Scientist: The target is elongation factor 1-beta from Thermoprotei: MGKLVVIIKVFPKDININLDNLVETIRKNLPSYYEIKKYEKVPIAFGLSALVLSITMPEDVKGGTEELENLIRNLGEVSEVNVEYVSRI
The starting antibody Fv, with heavy (HC) and light (LC) chains each numbered sequentially, is: VH: QVQLQETGGGLVQPGGSMKISCVTSGFTLSKYVMSWVRQSPGKGLEWVAEILMKQFSGTTYYAPSVKGRFTVSRDDSQNMVYLQMNNLRAEDTGIYYCAQVDERKVAMDYWGQGTTVTVSS VL: DIVLTQTPLTLPVSPGQRATISCRASQSLSKYFLNYLNWYQQKPGQPPKLLVHAASKLASGVPARFSGSGSGTDFTLTIHPVEPEDFATYYCQQVLSDPYTFGGGTKLEIK

Modelled complex:
Amino acid sequence: MGKLVVIIKVFPKDININLDNLVETIRKNLPSYYEIKKYEKVPIAFGLSALVLSITMPEDVKGGTEELENLIRNLGEVSEVNVEYVSRI
Amino acid sequence: QVQLQETGGGLVQPGGSMKISCVTSGFTLSKYVMSWVRQSPGKGLEWVAEILMKQFSGTTYYAPSVKGRFTVSRDDSQNMVYLQMNNLRAEDTGIYYCAQVDERKVAMDYWGQGTTVTVSS
Amino acid sequence: DIVLTQTPLTLPVSPGQRATISCRASQSLSKYFLNYLNWYQQKPGQPPKLLVHAASKLASGVPARFSGSGSGTDFTLTIHPVEPEDFATYYCQQVLSDPYTFGGGTKLEIK
């Protein structure tokens, strides 16, 4: 079964949110067929960082990345998500 | 139509103070990070200061060259961004632009026309 | 601070030709498949105008004759075909690390 790598940027709702803790919150709330491979903290404005995740998922998930985006977006610590890159592996 | 217009520049002596303004229209100011960038022949383009939107408590950041001397502020209800410049030095001379920062692009998406600040004895 | 070195300083081209402008960073601007480099155009008496963000993504309203590419430390802006309105100065900007810094500019001139 083919897999996708999804690079997704997660914008925190508040400057005080600990992004390392947010990764673990995301991990706990995703179905097991989503696997977080790596994450980074990146600037989105001077002094403000977002979380960038590399996530693998099955290529045959219904609706593509929509479920992944919504599960993350619906967390109370998350303002918004943006899919930056999708590629087959 | 996004519009930004800086005002308040002029001639000032070293050690003096000046407040410049950015009048905004065509967008909801409170939803955007705003930045000040200056341009001079000797230093080119140089980021100066940035102010986050109220979602992030309006936190401010400054380049090391101006920290402690400059204060950026905003009045979202009046569509204004301000830069208070104190203890001005010759190296602060330049054209000062305000810019609307798009946090998703991480880019200065729209810029004003600039106002010239000249620090000279 | 991350230093951006643009080459050439001045680029003479004729309309209709290809222009290629280079920006080299003192350290990688790539972080996990994302490239934190922007391109701006500036004409005399005007502010900079955003052309490209994330190294390769065109800003709204920018003609398709502009393209950005590159990763790591090496980035290019390409204009093909060059039109008369494209003669201007082009700046790269890094937005990975504080303070955000700009390249010194490349002036595109009519040959």
């Amino acid at each position: 079964m083919g897999k996708l790598v999804v690079i997704i940027k997660v914008f925190p709702k508040d400057i005080n949110i600990n992004l390392d803790n947010l990764v673990e919150t995301i991990r706990k709330n995703l179905p097991s067929y989503y696997e977080i491979k790596k994450y980074e903290k990146v600037p989105i404005a001077f002094g403000l960082s977002a979380l960038v995740l590399s996530i693998t998922m099955p290529e045959d998930v219904k609706g593509g990345t929509e479920e992944l985006e919504n599960l993350i977006r619906n967390l109370g610590e998350v303002s918004e998500v943006n899919v930056e890159y999708v590629s087959r592996i | 139509q996004v519009q930004l217009q800086e005002t308040g520049g002029g001639l000032v002596q070293p050690g003096g103070s000046m407040k410049i303004s950015c009048v905004t229209s065509g967008f909801t100011l409170s939803k955007y990070v705003m930045s000040w960038v200056r341009q001079s022949p000797g230093k080119g383009l140089e980021w100066v200061a940035e102010i986050l939107m109220k979602q992030f408590s309006g936190t401010t950041y400054y380049a090391p060259s101006v920290k402690g001397r400059f204060t950026v502020s905003r009045d979202d209800s009046q569509n204004m961004v301000y830069l208070q410049m104190n203890n001005l030095r010759a190296e602060d001379t330049g054209i000062y632009y305000c810019a609307q920062v798009d946090e998703r692009k991480v880019a200065m998406d729209y810029w004003g026309q600039g106002t010239t600040v000249t620090v000279s004895s | 601070d991350i230093v951006l070195t643009q080459t050439p300083l001045t680029l003479p081209v004729s309309p209709g030709q290809r222009a290629t402008i280079s920006c080299r960073a003192s350290q990688s601007l790539s972080k996990y498949f994302l490239n934190y480099l922007n391109w701006y155009q500036q004409k005399p008496g005007q502010p900079p105008k955003l052309l490209v963000h994330a190294a390769s993504k065109l800003a709204s309203g920018v003609p398709a004759r502009f393209s950005g590419s590159g990763s790591g430390t090496d980035f290019t802006l390409t204009i093909h075909p060059v039109e008369p309105e494209d003669f201007a100065t082009y700046y790269c900007q890094q937005v990975l690390s504080d303070p955000y810094t700009f390249g010194g500019g490349t002036k595109l001139e009519i040959k």

Colleague: All structures and binding outcomes here are computer predictions, not measurements.

Scientist: The first mutant is HC T59->V / LC P99->Y. The old residues only graze target I15 and F46, respectively.

Colleague: Predicted binding is essentially unchanged, so the starting design remains the incumbent. The tyrosine rests against F46 and the valine still grazes I15, with no evident benefit.

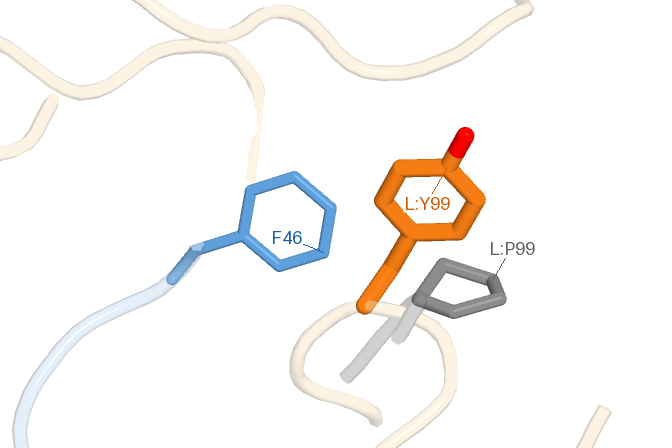
LC P99->Y beside target F46, with the old side chain gray, the new one orange and the target blue. Only one of the repeated predictions is pictured each time, with dashes for its possible hydrogen bonds; some don't hold up in repeat predictions, and the text doesn't count them.

Scientist: What about HC F56->W / LC Y32->P / LC F33->H? HC F56 lies against target D14, I15 and L48. LC Y32 covers I7, K38, E40 and V52 and hydrogen-bonds to S54, while LC F33 touches I7.

Colleague: It is predicted to bind worse, with no reliable placement on the target. Proline removes a broad aromatic contact and restricts the loop, but any of the changes could be responsible.

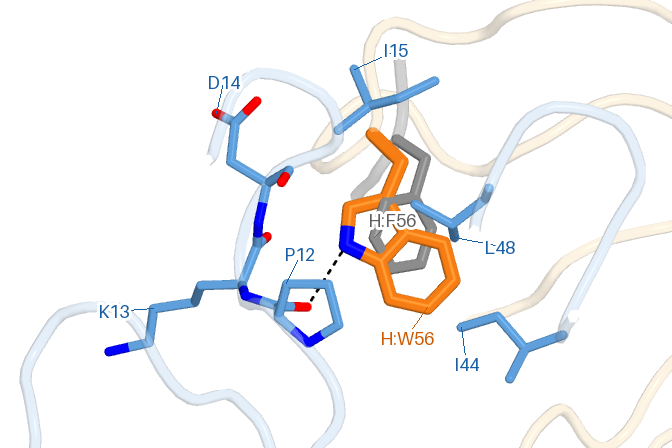
HC F56->W near target D14, I15 and L48.

Scientist: And LC Y32->S / LC D98->Y? The tyrosine spans those target strands, and the aspartate touches target F46.

Colleague: This comes out behind in the prediction, and its binding geometry is uncertain. Serine keeps a hydroxyl but probably cannot cover the same surface, though the other change may contribute.

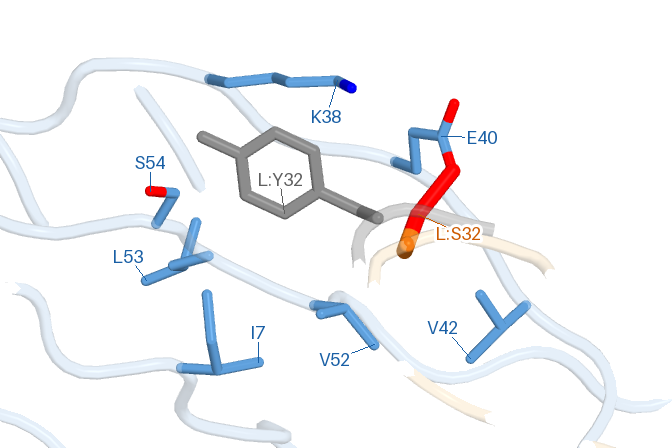
LC Y32->S near target I7, K38, E40, V52 and S54.

Scientist: Next is HC Q55->M / LC K31->N / LC V95->F. The glutamine hydrogen-bonds to target K13's backbone. The lysine touches E40 and V42 and bonds to K41's backbone, and the valine brushes P43.

Colleague: Predicted affinity falls, and the model cannot settle on an arrangement. Methionine cannot replace glutamine's hydrogen bond, and asparagine lacks lysine's reach and charge. Either might matter, as might the added ring.

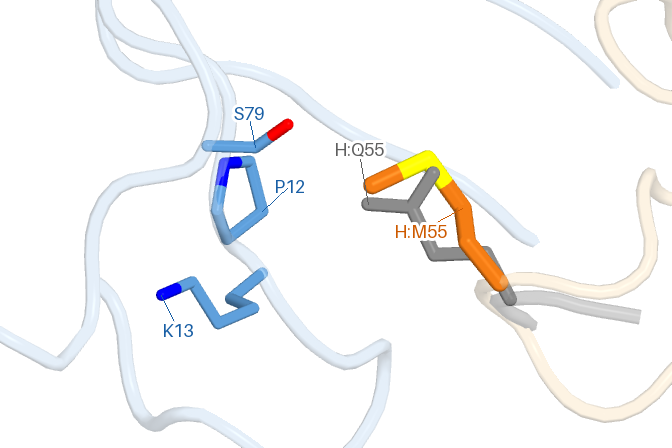
HC Q55->M near target P12, K13 and S79.

Scientist: How about HC S57->E / HC E103->L / LC Y32->W? The serine has no stable contact, the glutamate lies against target I44, and the tyrosine covers the strands around V52.

Colleague: The modelled interface improves, making this the incumbent. HC E57 meets target I15 and hydrogen-bonds to N16. HC L103 offers I44 a nonpolar partner, which plausibly suits it better. LC W32 extends to Y39 and bonds to E40 instead of S54, although LC K31 loses its bond to K41. The credit cannot be divided.

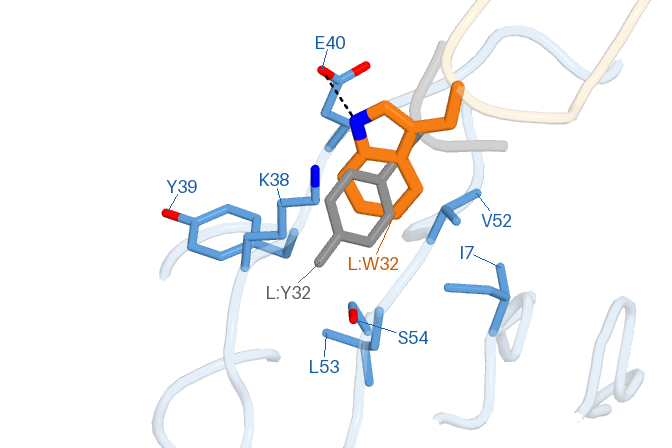
LC Y32->W among target I7, K38, Y39, E40, V52 and S54.

Scientist: From there, HC F56->S / LC V95->R? The phenylalanine still contacts target D14, I15 and L48, and the valine skims P43.

Colleague: It is far less likely to bind, by the model, which finds no dependable fit. Serine may leave I15 and L48 uncovered, while arginine may force a bulky charge into little space.

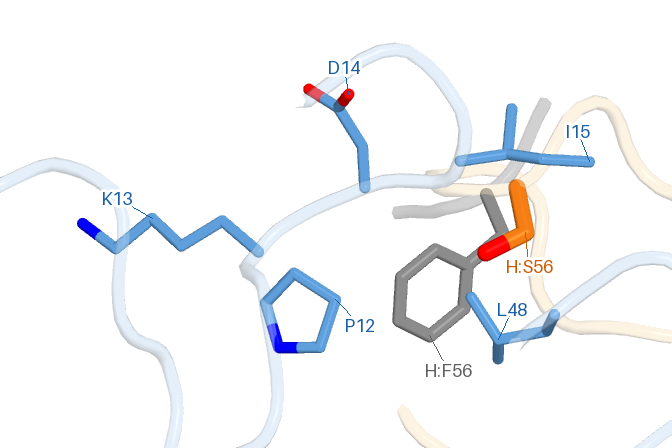
HC F56->S near target D14, I15 and L48.

Scientist: Take HC V106->W / LC D98->I. These residues touch target I44 and F46, respectively.

Colleague: Predicted affinity falls sharply. The complex is too uncertain to read contacts from. Tryptophan could crowd I44, or the aspartate may matter to its own loop.

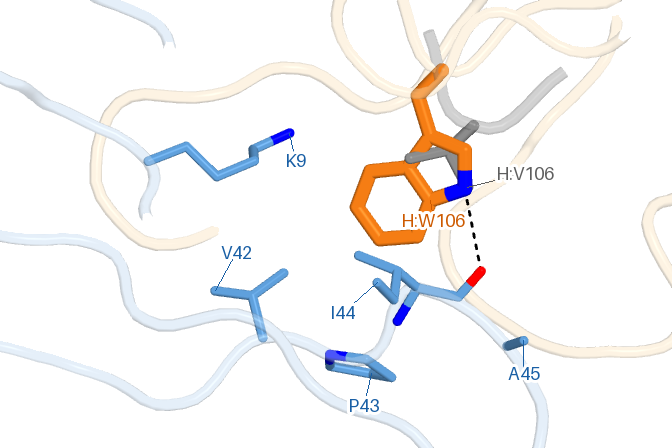
HC V106->W near target P43, I44 and A45.

Scientist: What of HC R104->K / LC W32->F? The arginine forms a salt bridge with target E80 and a hydrogen bond to N82. The tryptophan stretches from I7 to E40.

Colleague: The prediction is about level, so the incumbent stays. Lysine keeps the salt bridge without the N82 bond. Phenylalanine retains K38, Y39, E40 and V52, but loses I7, S54 and the E40 bond. Preserving the charge and an aromatic ring may be enough.

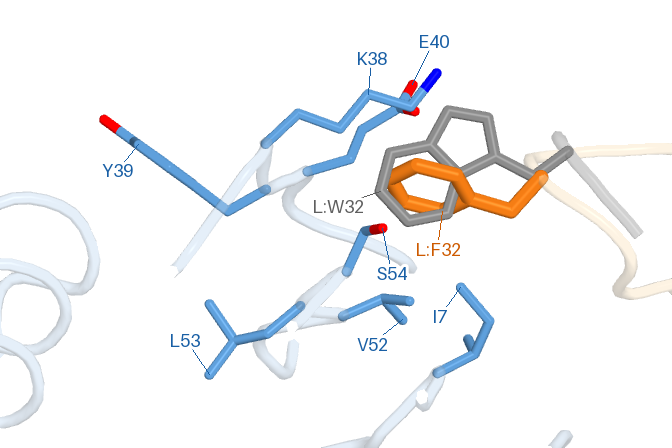
LC W32->F near target K38, Y39, E40 and V52.

Scientist: Then HC F56->L / LC Y36->T / LC Y100->K? The phenylalanine sits by target I15 and L48, LC Y36 grazes V42 and P43, and LC Y100 leans on F46.

Colleague: The modelled interface deteriorates badly, leaving no trustworthy placement. Each change removes a ring from a largely nonpolar contact, and lysine seems a poor partner for F46. No single loss can be blamed.

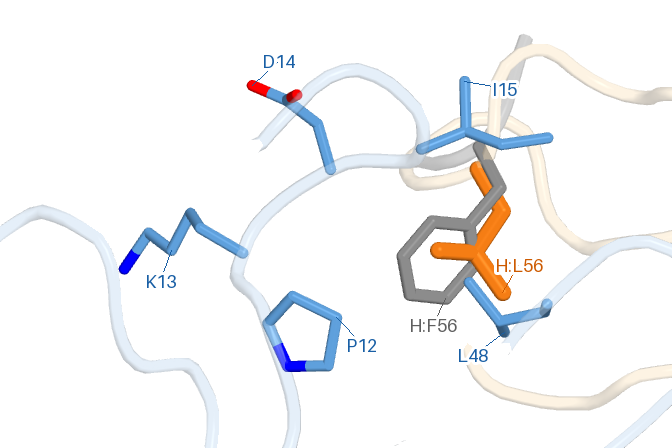
HC F56->L, laid onto the earlier design's pose, near target D14, I15 and L48.

Scientist: Consider HC E50->D / LC Y36->M. The glutamate touches target F46 and hydrogen-bonds to its backbone, while the tyrosine lightly meets V42 and P43.

Colleague: That comes out far behind in the prediction, without a clear binding mode. Aspartate may be too short for the backbone bond, though losing the ring could also count.

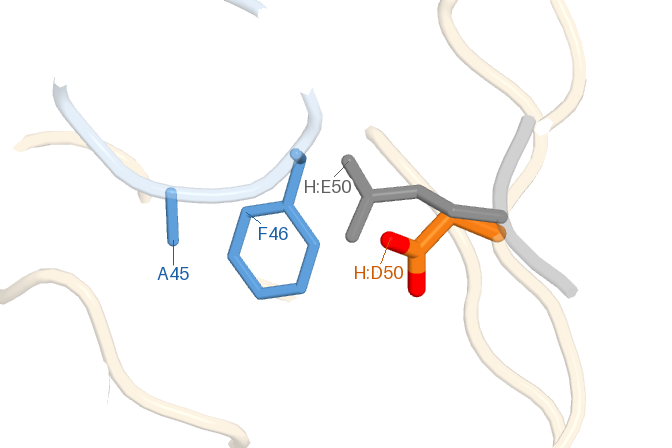
HC E50->D near target A45 and F46.

Scientist: And HC L103->P / LC D98->E? The leucine rests on target I44, the aspartate on F46.

Colleague: This mutant is predicted to bind worse. Both contacts persist, and LC E98 adds a bond to target G47's backbone. HC Q55 gains one to P12, and HC T59 meets I15. However, HC E57 loses I15 and N16, and HC R104 loses N82. Proline may reshape the loop, but the contacts give no clear explanation.

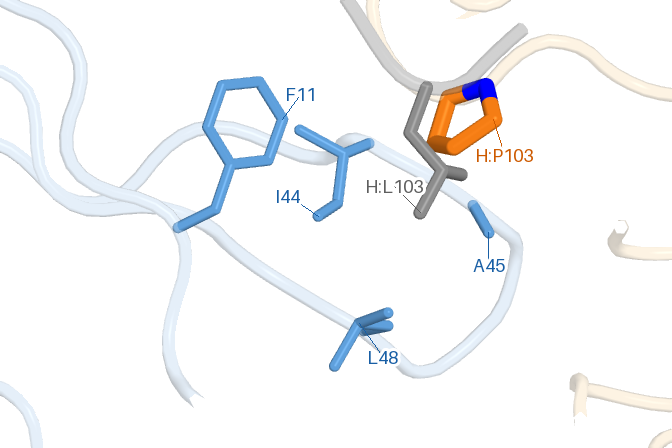
HC L103->P near target F11, I44, A45 and L48.

Scientist: What happens with LC L34->G / LC Y36->F? The leucine contacts target V52 and E84, and the tyrosine just reaches V42 and P43.

Colleague: Predicted affinity rises greatly, and this becomes the incumbent. Glycine makes no lasting contact, but LC F36 now sits firmly against V42 and P43. LC K31 gains a salt bridge to E40, and the LC W32 backbone bonds to E40, while HC R104 loses its packing against E80. Removing the leucine and the hydroxyl perhaps lets CDR-L1 settle closer, though neither change appears alone.

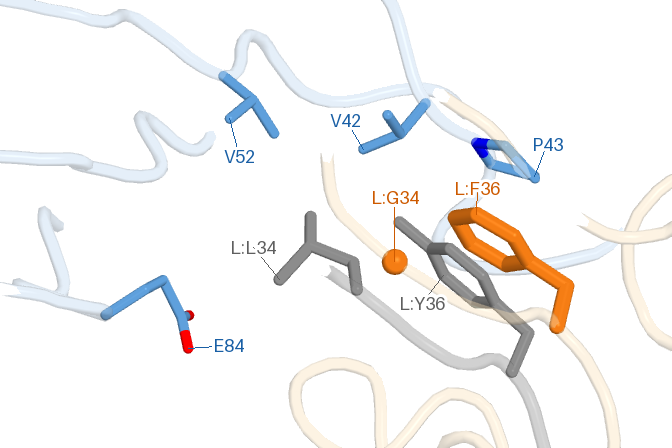
LC L34->G / LC Y36->F near target V42, P43, V52 and E84.

Scientist: On that background, LC F36->N / LC D98->I? The ring covers target V42 and P43, and the aspartate adjoins F46.

Colleague: The model rates binding as much less likely and cannot place the antibody with confidence. Small, polar asparagine probably suits that nonpolar patch poorly. Yet LC D98->I also appears in an earlier steep decline, so both are suspect.

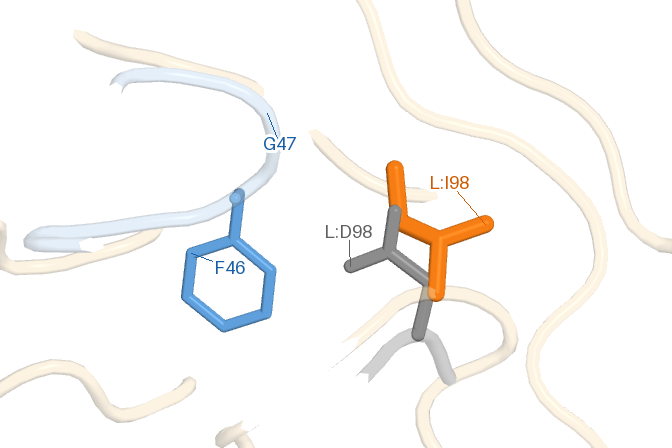
LC D98->I near target F46 and G47.

Scientist: Next, HC E50->D / LC F33->I. The glutamate bonds to target F46's backbone, and the phenylalanine now touches I7, V52, E84 and Y85.

Colleague: The modelled interface deteriorates. Aspartate touches F46 without the hydrogen bond, isoleucine keeps only V52, and HC E57 loses I15 and N16. Both replacements seem to lack the necessary reach.

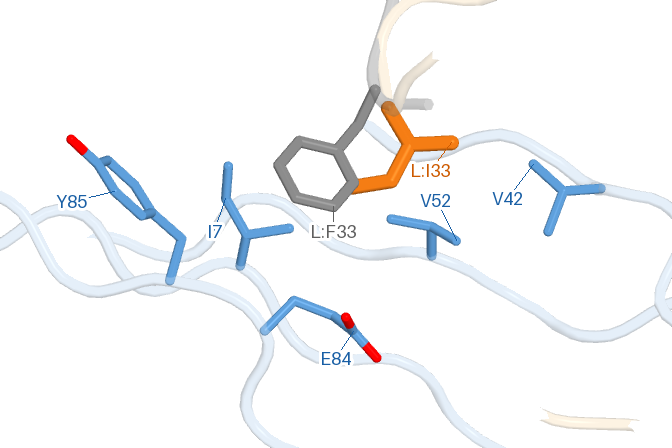
LC F33->I near target I7, V52, E84 and Y85.

Scientist: How about HC E50->Q / HC V101->W? The glutamate holds that same backbone bond, while the valine has no consistent target contact.

Colleague: It comes out ahead in the prediction and takes over as the incumbent. Glutamine keeps the F46 bond, with glutamate's length but no charge. Tryptophan lies against target A45 and hydrogen-bonds to I44's backbone. Together they apparently outweigh LC L96 losing P43 and LC Y100 losing a bond to A45's backbone.

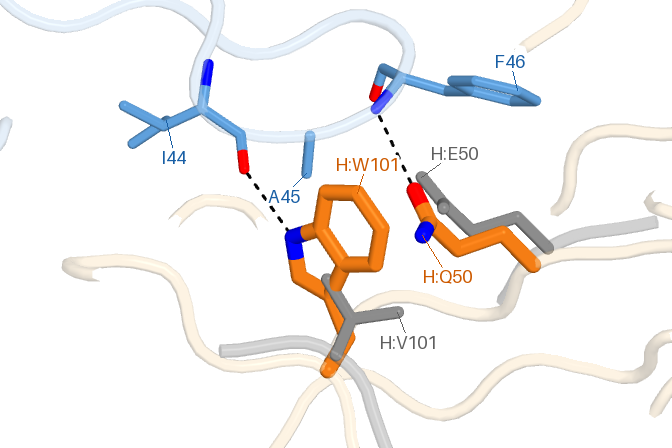
HC E50->Q / HC V101->W beside target I44, A45 and F46.

Scientist: And HC V106->I / LC Y100->H? The valine meets target I44, and the tyrosine meets F46.

Colleague: Predicted affinity holds about steady, so the incumbent stands. Both contacts survive, HC L103 reaches target L48, and LC L96 regains P43. Modest changes that keep an aliphatic group and a ring appear tolerable.

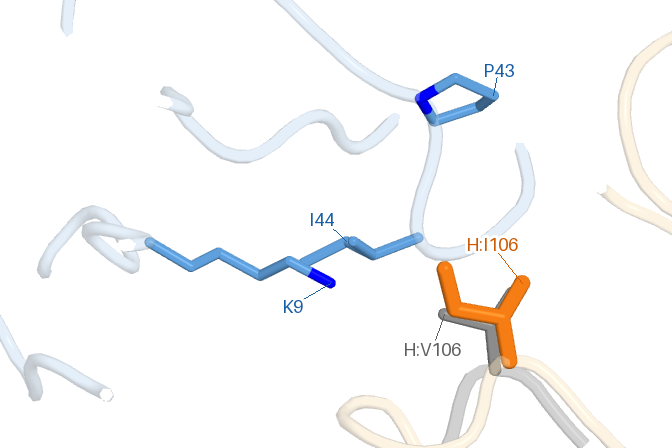
HC V106->I near target K9, P43 and I44.

Scientist: Which design is best overall?

Colleague: It carries HC E50->Q / HC S57->E / HC V101->W / HC E103->L / LC Y32->W / LC L34->G / LC Y36->F. It is predicted to bind far better than the start, with a confidently modelled interface.
Its sequence is: VH: QVQLQETGGGLVQPGGSMKISCVTSGFTLSKYVMSWVRQSPGKGLEWVAQILMKQFEGTTYYAPSVKGRFTVSRDDSQNMVYLQMNNLRAEDTGIYYCAQWDLRKVAMDYWGQGTTVTVSS VL: DIVLTQTPLTLPVSPGQRATISCRASQSLSKWFGNFLNWYQQKPGQPPKLLVHAASKLASGVPARFSGSGSGTDFTLTIHPVEPEDFATYYCQQVLSDPYTFGGGTKLEIK

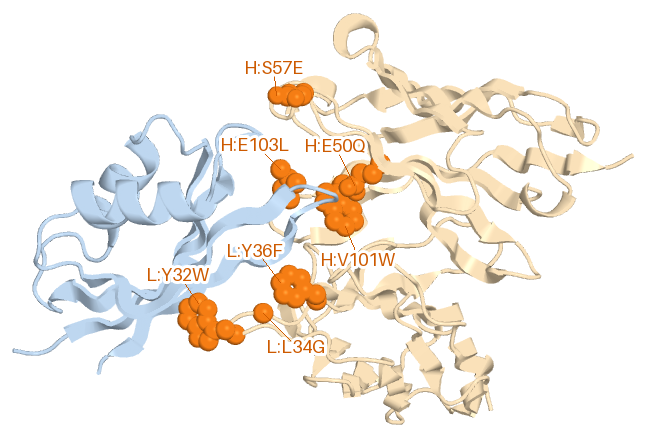
The final complex, with the target pale blue, the binder pale orange and side chains that differ from the start as orange spheres.

Scientist: So what does this target want from a binder?

Colleague: The predictions favor nonpolar cover for target V42 through F46, with hydrogen bonds to its backbone. That means LC F36 against V42 and P43, aliphatic HC L103 and HC V106 against I44, and HC W101 beside A45. Target F46 is enclosed by the rings of HC W47, HC Y61 and LC Y100, with HC Q50 long enough to bond to its backbone.

On one flank, they favor aromatics at LC 32 and 33 over target I7 and V52, glycine at LC 34, and LC K31 and LC K57 opposite E40 and E84. On the other, HC F56 covers target I15 and L48, while polar HC Q55 and HC E57 bond to K13 and N16.

They argue against trading those rings for small or non-aromatic residues, shortening HC 50, putting tryptophan at HC 106 or proline at HC 103, and replacing HC F56 or LC D98. Every mutant combines changes, so each preference remains an inference.